A binder for this site on a putative pterin-4-alpha-carbinolamine dehydratase from Bacillaceae faces several kinds of chemistry at once: a strand edge with exposed backbone hydrogen-bonding groups, a partly hydrophobic helix, and a neighboring patch rich in histidine, asparagine and aromatic side chains. The variants below explore that surface with an 89-residue minibinder. All structures and outcomes are predictions from a model, and none has been checked by experiment.

Target sequence: MSVLSDQEVQMHLTNLPKWSIKEEKWIERRYLFKDYLQGITFVSKIAHLSEETNHHPFINIQYKSIFVSLTSWNAKGLTQLDIDLAKKFDQIYEETTIGSLS

Starting design: SKLIKRAEKQKKQFRAFRKEALKRIEKNPPKLKLEFPEDLDGGGGGMEVEINGAPPKDKKDAKRIKKALNELLDVFEKILDRYLKKLKS

In silico complex, binder last:
């Protein structure tokens, strides 16, 4: 998988408005939750997905705030895999937070 | 090998964290940083997880958090165990 150009990354980020560039070669999003349990459930789900795709994020659990960062270590930059996972993580977040009201 | 030693160190740290976190969830939650080996996913990246909890609001909240935390830690343990198995095979 080849490294995305800066222009390609910026184009993809227009469709991922909550994600931003971190330290040139990473993208990161902060996910906010109403309670700690929601956050833990979310991390469990993205951990499962990361294992299925064999591509793993950096995860920082700060109580109700969860930071997820993605990069492609071997490519030494951002690849389409990072973009695809970011989209799926956002989908999981929406599903997780919708369920919290029931 | 160097990768096996790093992975075994991470597993030992992980198990120590599980024991302590479950014991102390009701007080001052423990801090843990888990660093999986860089070659975990075959693509050259590992997985890094940093967990900083906060005290539960009450006993009911604590019970729910313990259950959810155990479920999450089961996932991470399976990932690490599978990786170690691959390295040793």
């Amino acid at each position: 998988m080849s490294v995305l150009s800066d222009q390609e990354v910026q184009m993809h980020l227009t469709n991922l408005p909550k994600w931003s560039i971190k330290e040139e070669k990473w993208i990161e999003r902060r996910y906010l939750f109403k309670d700690y349990l929601q956050g833990i459930t979310f991390v469990s789900k993205i951990a499962h997905l990361s294992e299925e795709t064999n591509h793993h994020p950096f995860i920082n659990i700060q109580y109700k705030s969860i930071f997820v960062s993605l990069t492609s270590w071997n490519a030494k930059g951002l690849t389409q895999l990072d973009i695809d996972l970011a989209k799926k993580f956002d989908q999981i977040y929406e599903e997780t937070t919708i369920g919290s009201l029931s | 090998s160097k990768l096996i030693k790093r992975a075994e160190k991470q597993k030992k740290q992980f198990r120590a964290f599980r024991k302590e976190a479950l014991k102390r969830i009701e007080k001052n939650p423990p801090k843990l940083k888990l660093e999986f080996p860089e070659d975990l996913d075959g693509g050259g990246g590992g997985m890094e997880v940093e967990i900083n909890g906060a005290p539960p609001k009450d006993k009911k909240d604590a019970k729910r958090i313990k259950k959810a935390l155990n479920e999450l830690l089961d996932v991470f343990e399976k990932i690490l165990d599978r990786y170690l198995k691959k390295l040793k095979s």

Target residues are labelled as such throughout; all others belong to the binder. Initially, the binder strand from E48 to N52 pairs with the backbone of target I59, I61 and Y63. The second helix, from R64 to R82, lies along target Y36 to E51, and the loop preceding the strand reaches target N54 and H56. Each variant is made from, and compared with, the best design so far, called the working design.

A68I+L72E changes two residues of the second helix: A68 rests against target L37 and I40, and L72 against target I40, V43 and S44. The variant badly underperforms in silico and is discarded. No reliable binding pose emerges. Burying a carboxylate against hydrophobic side chains is a likely cost, although crowding by the larger residue at 68 could also contribute.

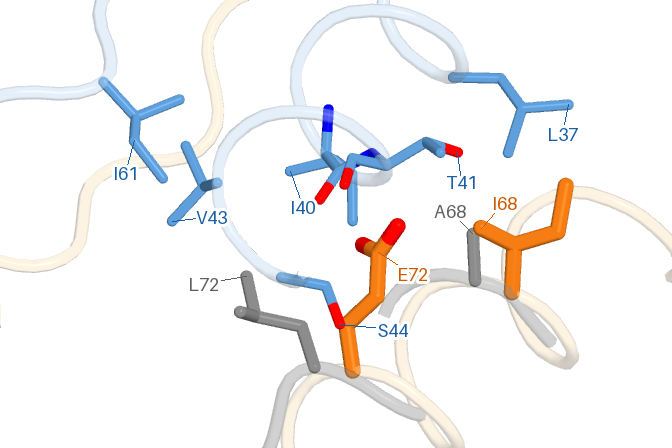
A68I+L72E is overlaid on the earlier pose near target L37, I40, V43 and S44, with old side chains in gray, new ones in orange and target residues in blue. Dashes in these pictures mark polar contacts in a single prediction; the text goes by what most predictions agree on, which may be fewer bonds.

K11L+E50V alters K11, a first-helix residue with no persistent target contact, and E50, which pairs with the backbone of target I59 and I61 and touches target N60. Predicted binding is stronger, and both mutations enter the working design. V50 keeps the same contacts, while M47 gains one with target P57. Valine's preference for strands may steady the pairing, but its effect cannot be separated from that of K11L.

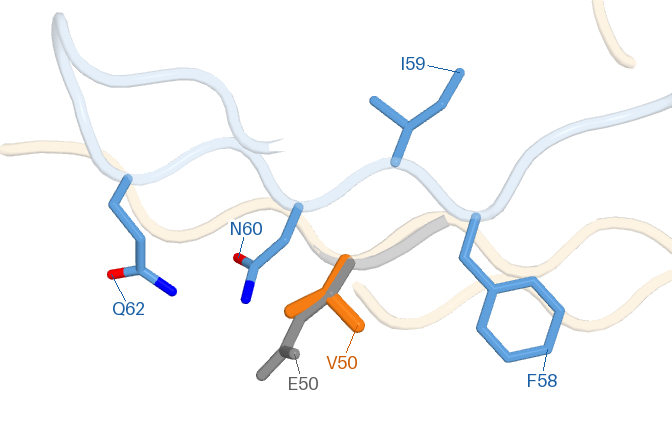
E50V is shown beside target F58, I59, N60 and Q62.

F17D replaces an aromatic residue of the first helix that has no lasting contact with the target. The mutation is computed to be favorable and is carried forward. D17 also stays off the interface, but D41 exchanges its contact with target N54 for hydrogen bonds to the backbone and side chain of target H56. The benefit may come indirectly through the loop, by a route the contacts do not reveal.

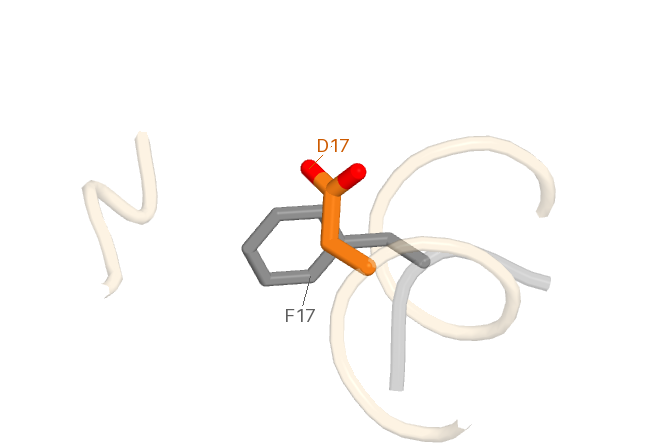
F17D is shown with no target residue near enough to be drawn.

P30Y+L40Y places tyrosines at two loop positions, where P30 grazes target Y36 and L40 leans on target H56. The pair is far inferior by the score and is not kept. Y30 hydrogen-bonds to target Y36, and Y40 to target E51 while still touching target H56. These added bonds do not explain the result; losing proline's rigidity or accommodating the rings may outweigh them.

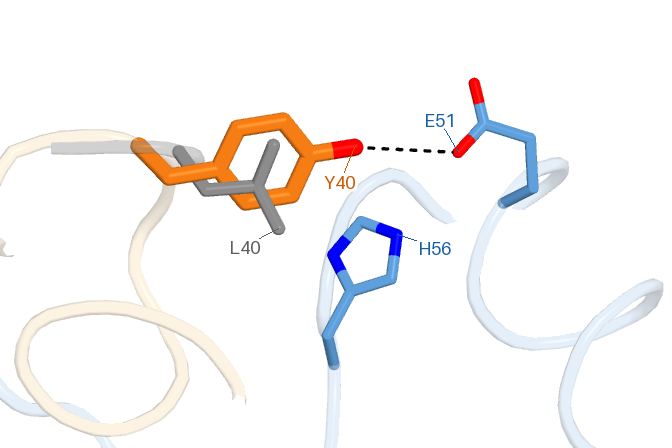
L40Y is shown with target E51 and H56.

M47L+L72D changes M47, which touches target H56, and L72, which sits on target I40, V43 and S44. Predicted binding is much weaker, so the working design stands. D72 hydrogen-bonds to target S44 but leaves the hydrophobic partners, and L47 now meets target I59 and I61. The pose shifts, and V50 loses its backbone bond to target I59. A charge at 72 is again suspect, though it is not tested alone.

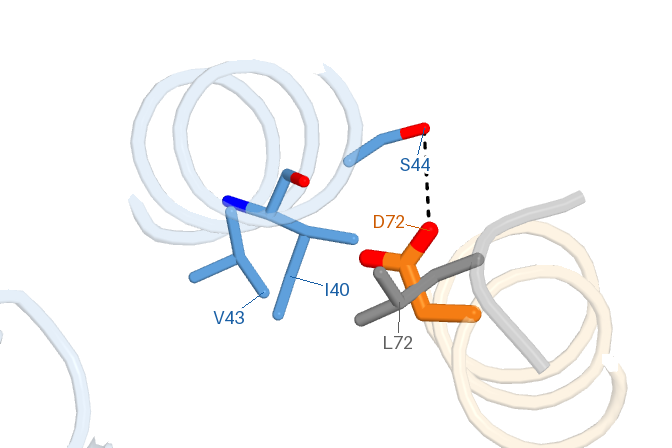
L72D is shown against target I40, V43 and S44.

D41L replaces the loop aspartate that contacts target H55 and hydrogen-bonds to the backbone and side chain of target H56. This mutation is expected to hurt considerably and is rejected. L41 touches target H56, but its side chain cannot hydrogen-bond, and L40, V49 and V50 also lose packing contacts. The aspartate's polar bonds probably anchor the loop in a way that hydrophobic contact cannot.

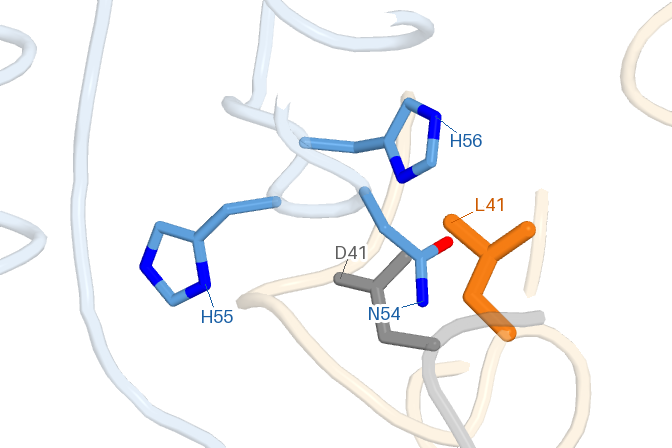
D41L is shown next to target N54, H55 and H56.

I51Y+R82K changes I51, a strand residue lying against target I61, and R82, which forms a salt bridge with target E51. The variant underperforms by a wide margin in silico and is dropped. K82 preserves the salt bridge, whereas Y51 contacts target Y63 in a shifted pose, with L40 and M47 leaving target H56. The ring may be too bulky for the space isoleucine occupies.

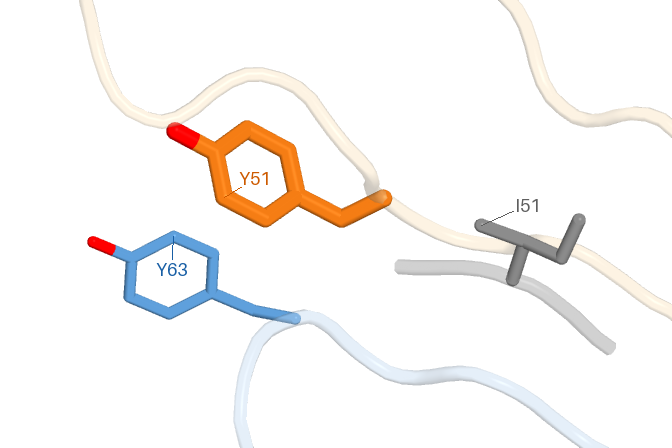
I51Y is shown near target Y63, with the old binder overlaid on the new pose.

I51L exchanges the same isoleucine, in contact with target I61, for its isomer. Predicted binding is essentially unchanged, and the working design retains I51. Leucine makes the same contact, suggesting that this position accepts either branching pattern in an aliphatic side chain of this size.

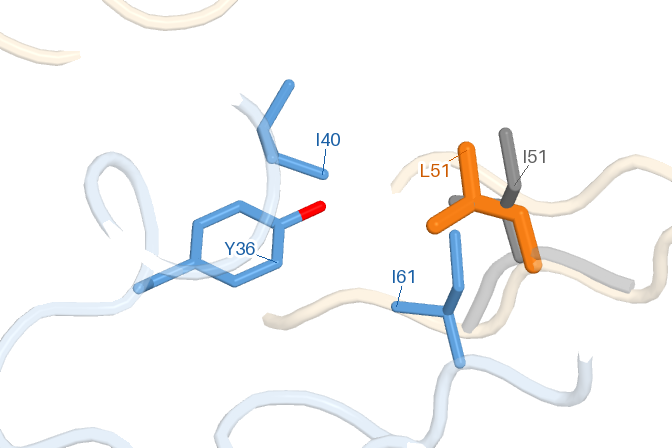
I51L is shown among target Y36, I40 and I61.

N52F alters a strand residue that pairs with the backbone of target I61 and Y63 and both touches and hydrogen-bonds to target Q62. The mutation is computed to be unfavorable and is not adopted. F52 keeps the backbone pairing and still touches target Q62, but the side-chain hydrogen bond is gone, as is that between D41 and the target H56 side chain. Asparagine's amide appears to suit the neighboring glutamine better than a nonpolar ring does.

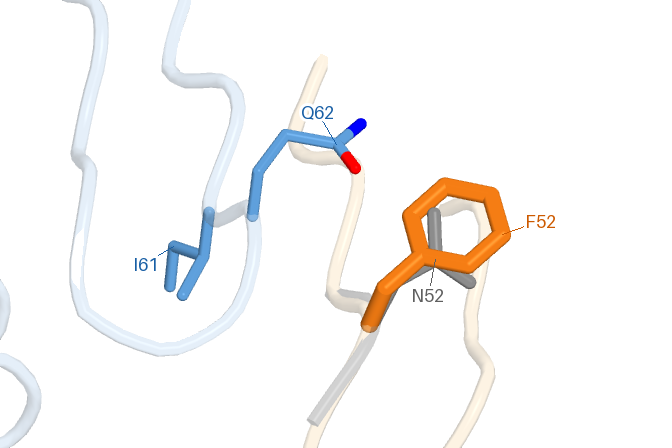
N52F is shown with target I61 and Q62.

G43Q+G46P replaces two loop glycines that only brush the target, G43 near target W73 and N74, and G46 near target H56, F58 and W73. The variant outperforms the working design in silico and takes its place. Q43 lies against target H55 and L81 and forms backbone hydrogen bonds with target W73 and N74. P46 nestles against target F58 and W73, and G42 gains backbone bonds to target N54. Added contact and a less flexible loop probably both help, though neither mutation can be credited alone.

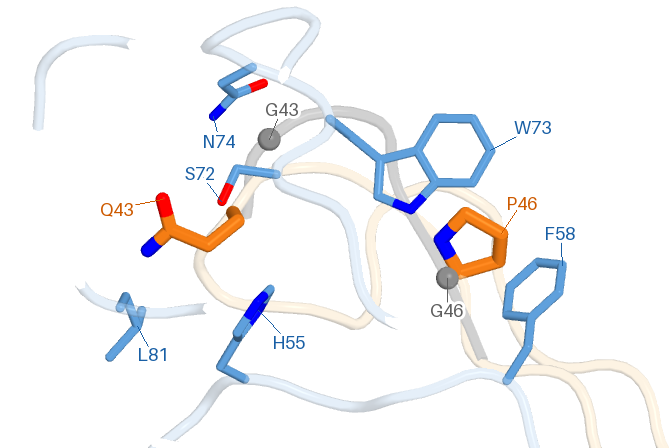
G43Q+G46P is shown near target H55, F58, W73, N74 and L81, with the old binder overlaid on the new pose.

G44E+G45A substitutes the intervening glycines, both lightly touching target W73, with G44 also near target N74. Predicted binding is far weaker, and the glycines stay. E44 hydrogen-bonds to target H55 and touches target S72, while A45 meets target W73. However, D41 loses its hold on target H55 and H56. The new carboxylate may compete with D41, or the loop may need backbone angles that glycine adopts most easily.

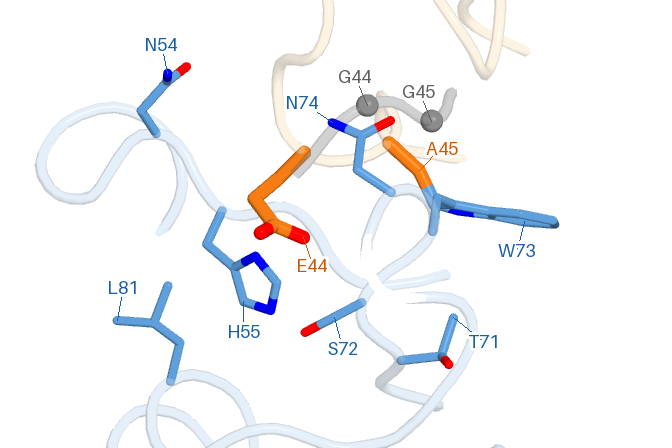
G44E+G45A is shown beside target N54, H55, S72, W73 and N74.

V50L+A54S changes V50, which pairs with target I59 and I61 and touches target N60, and A54, a loop residue resting on target Y63. The combination is markedly inferior by the score and is set aside. Both new residues keep those contacts, but P30 leaves target Y36 and G42 loses its bond to the backbone of target N54. The local contacts offer no explanation; leucine's lower strand propensity and serine's polarity are possible contributors.

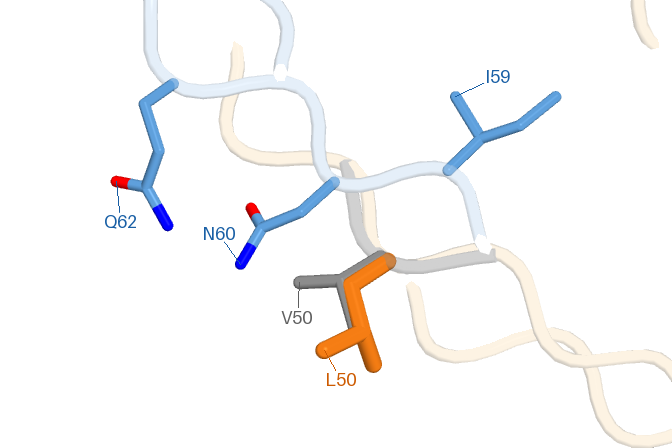
V50L is shown alongside target I59, N60 and Q62.

I65Y+L72I alters the second helix, where I65 contacts target Y36 and L37, and L72 spans target I40, V43 and S44. The pair is expected to hurt greatly and is not retained. Y65 keeps only target Y36, I72 no longer reaches target S44, and D41 loses contacts with target H55 and H56. Position 72 remains hydrophobic, so shape may matter too, although the tyrosine could equally be responsible.

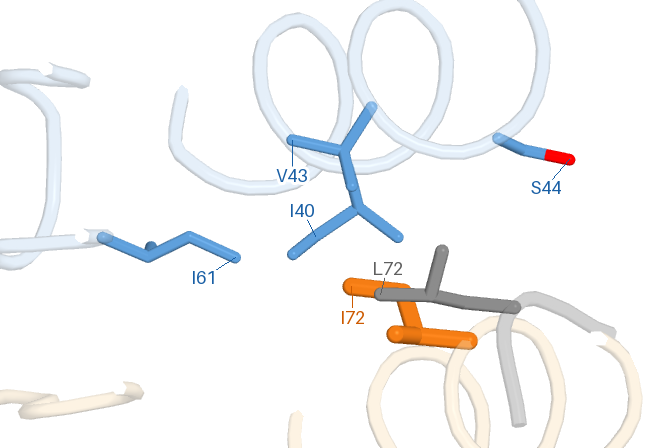
L72I is shown facing target I40, V43, S44 and I61.

E20A+N52P changes E20, a first-helix residue without a stable target contact, and N52, which bonds to the backbone of target I61 and Y63 and to target Q62. The variant is computed to be highly unfavorable and is discarded. The binder can no longer be placed on the target with confidence. Proline lacks an amide hydrogen and distorts strands, making broken pairing at 52 the likelier cause, though E20A is not excluded.

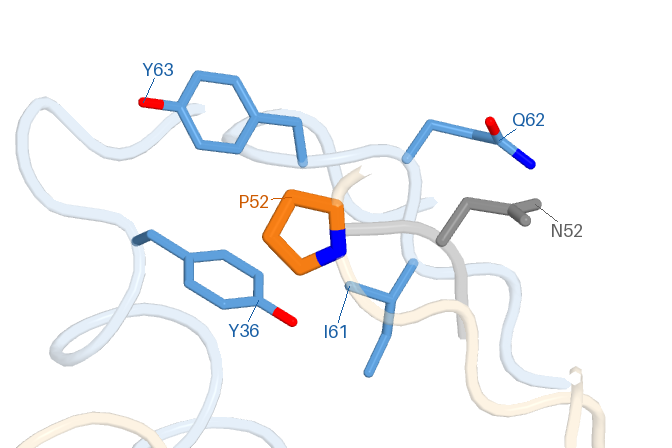
N52P is overlaid on the earlier pose near target Y36, I61, Q62 and Y63.

Q43Y+R82K replaces Q43, which touches target H55 and L81 and bonds to the backbone of target W73 and N74, along with R82, the salt-bridge partner of target E51. Predicted binding is much weaker, and neither mutation is kept. K82 again maintains the bridge. Y43 gives up glutamine's contacts to lie on target S72 and A75 and bond to the backbone of target M1, while G42 loses its backbone pairing with target N54. The ring plausibly draws the loop out of position.

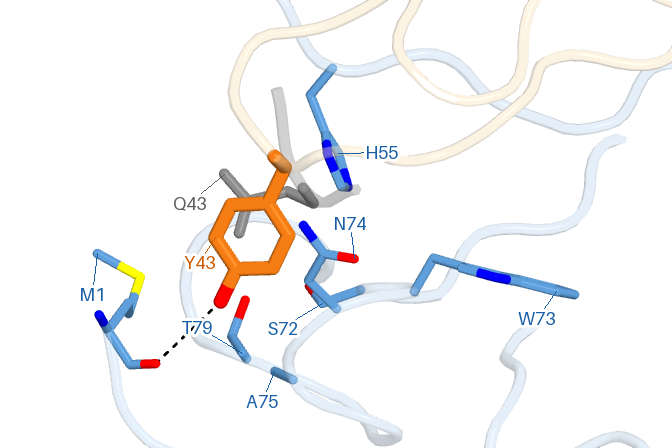
Q43Y is shown among target M1, H55, S72, W73, N74 and A75.

G42D+L72T changes G42, whose backbone bonds to target N54, and L72, seated on target I40, V43 and S44. The variant strongly underperforms in silico and is rejected. D42 keeps the backbone pairing and adds contacts with target N54 and N74. T72 reaches only target I40, and although F76 gains target V43 and I59, P46 leaves target F58 and V75 leaves target H48. The smaller, more polar threonine probably covers the helix poorly, but the loop mutation may share the cost.

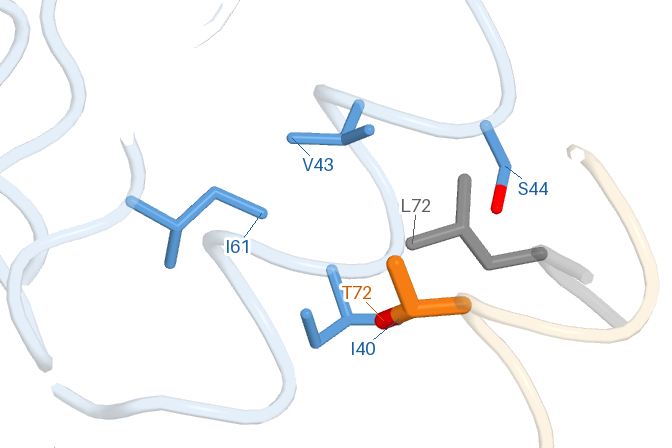
L72T is shown with target I40, V43, S44 and I61.

G53I adds a branched side chain just after the strand, where glycine makes only glancing contact with target Y36 and Y63. It is far inferior by the score, so G53 remains. I53 settles against target Y36, but P30 loses that same partner, and contacts of G42 with target N54 and P46 with target F58 are reduced or lost. Isoleucine may displace P30 or strain a turn suited to glycine.

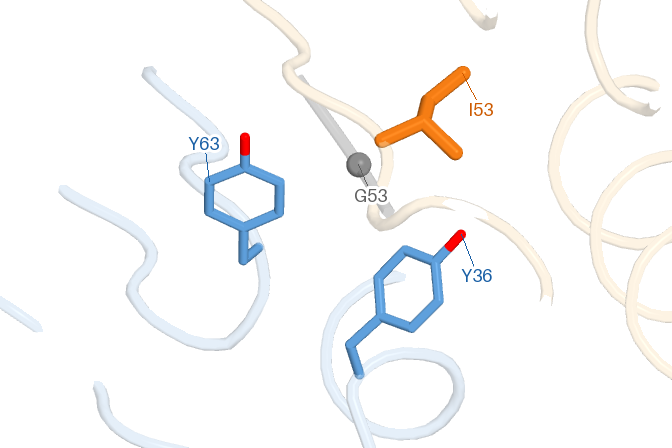
G53I is shown near target Y36 and Y63.

D41T+R82K alters D41, which now hydrogen-bonds to the backbones and side chains of target H55 and H56, and R82, which pairs with target E51. The mutations are expected to hurt substantially and are not carried forward. K82 holds the salt bridge, but T41 merely touches target H56, and G42 loses its bonds to target N54. Given the result for D41L, the missing carboxylate is the probable cause, although a cost from R82K cannot be ruled out.

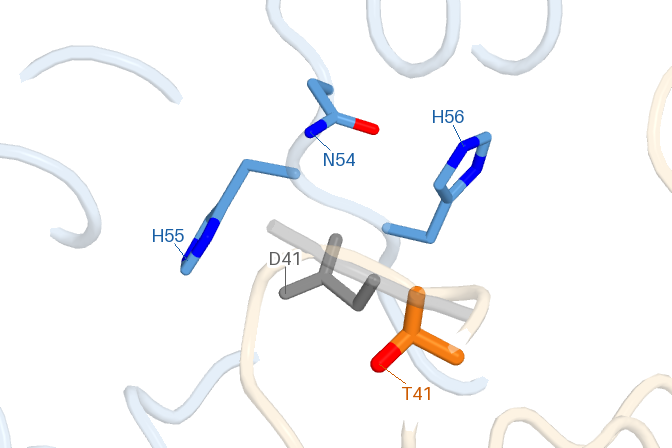
D41T is shown beside target N54, H55 and H56.

P46W+A54I enlarges two loop residues, P46 against target F58 and W73, and A54 against target Y63. The pair is computed to be strongly unfavorable, leaving the working design unchanged. I54 still contacts target Y63, but W46 leaves both aromatic partners and only skims target H56, to which D41 loses its hydrogen bonds. Proline's compact, constrained ring may organize this loop in a way tryptophan cannot, though A54I may also contribute.

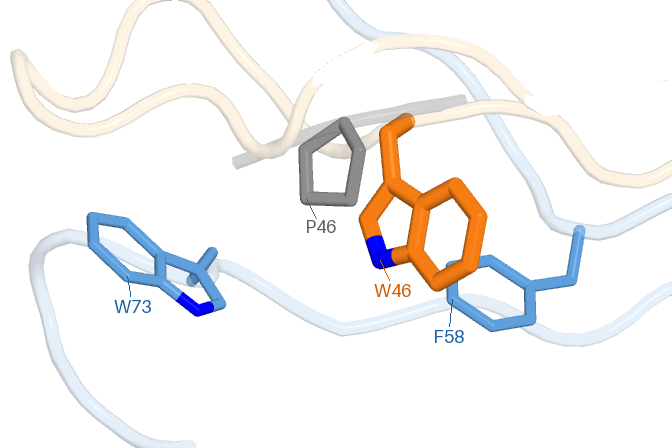
P46W is shown with target F58 and W73.

The best design overall carries K11L+F17D+G43Q+G46P+E50V. It is far superior to the starting design by the score, and its interface is predicted with confidence.

Final design: SKLIKRAEKQLKQFRADRKEALKRIEKNPPKLKLEFPEDLDGQGGPMEVVINGAPPKDKKDAKRIKKALNELLDVFEKILDRYLKKLKS

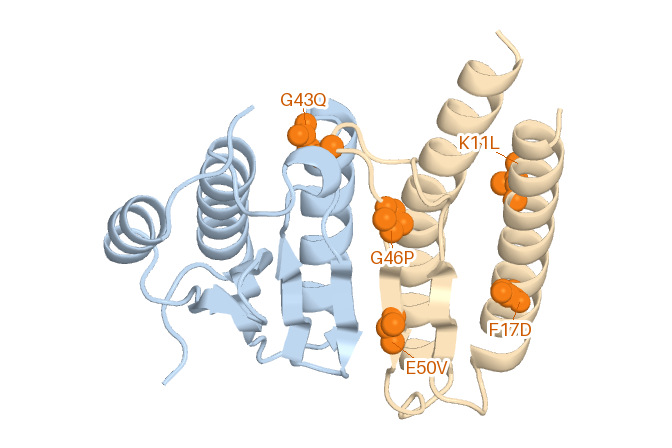
The whole final complex is shown with the target in pale blue, the binder in pale orange and the side chains that differ from the start as orange spheres.

The predictions favor a binder whose strand, residues 48 to 52, pairs without interruption with the backbone of target I59, I61 and Y63. The preferred strand has valine at 50, isoleucine or leucine at 51, and asparagine at 52 to hydrogen-bond with target Q62, followed by the small G53 and A54. Beside it, a nonpolar helical face of I65, A68, L72, V75, F76 and I79 covers the target helix, with R82 forming a salt bridge to target E51. Leucine appears best suited to target I40, V43 and S44: every variant replacing L72 is computed to be much less favorable, although each also carries a second mutation.

In the loop, the predictions favor aspartate at 41 for hydrogen bonds to target H55 and H56, and the combination of glutamine at 43 and proline at 46 against target H55, F58, W73, N74 and L81, with glycines retained at 42, 44 and 45. Away from the interface, aspartate is preferred over phenylalanine at 17 for reasons that remain unclear. The predictions argue against charged or small polar residues at 72, proline within the pairing strand, and bulky side chains at 43, 46, 51, 52 or 53, with the evidence clearest for the single mutations at 52 and 53. They also disfavor new contacts that come at the expense of the loop's hydrogen bonds to target N54, H55 and H56.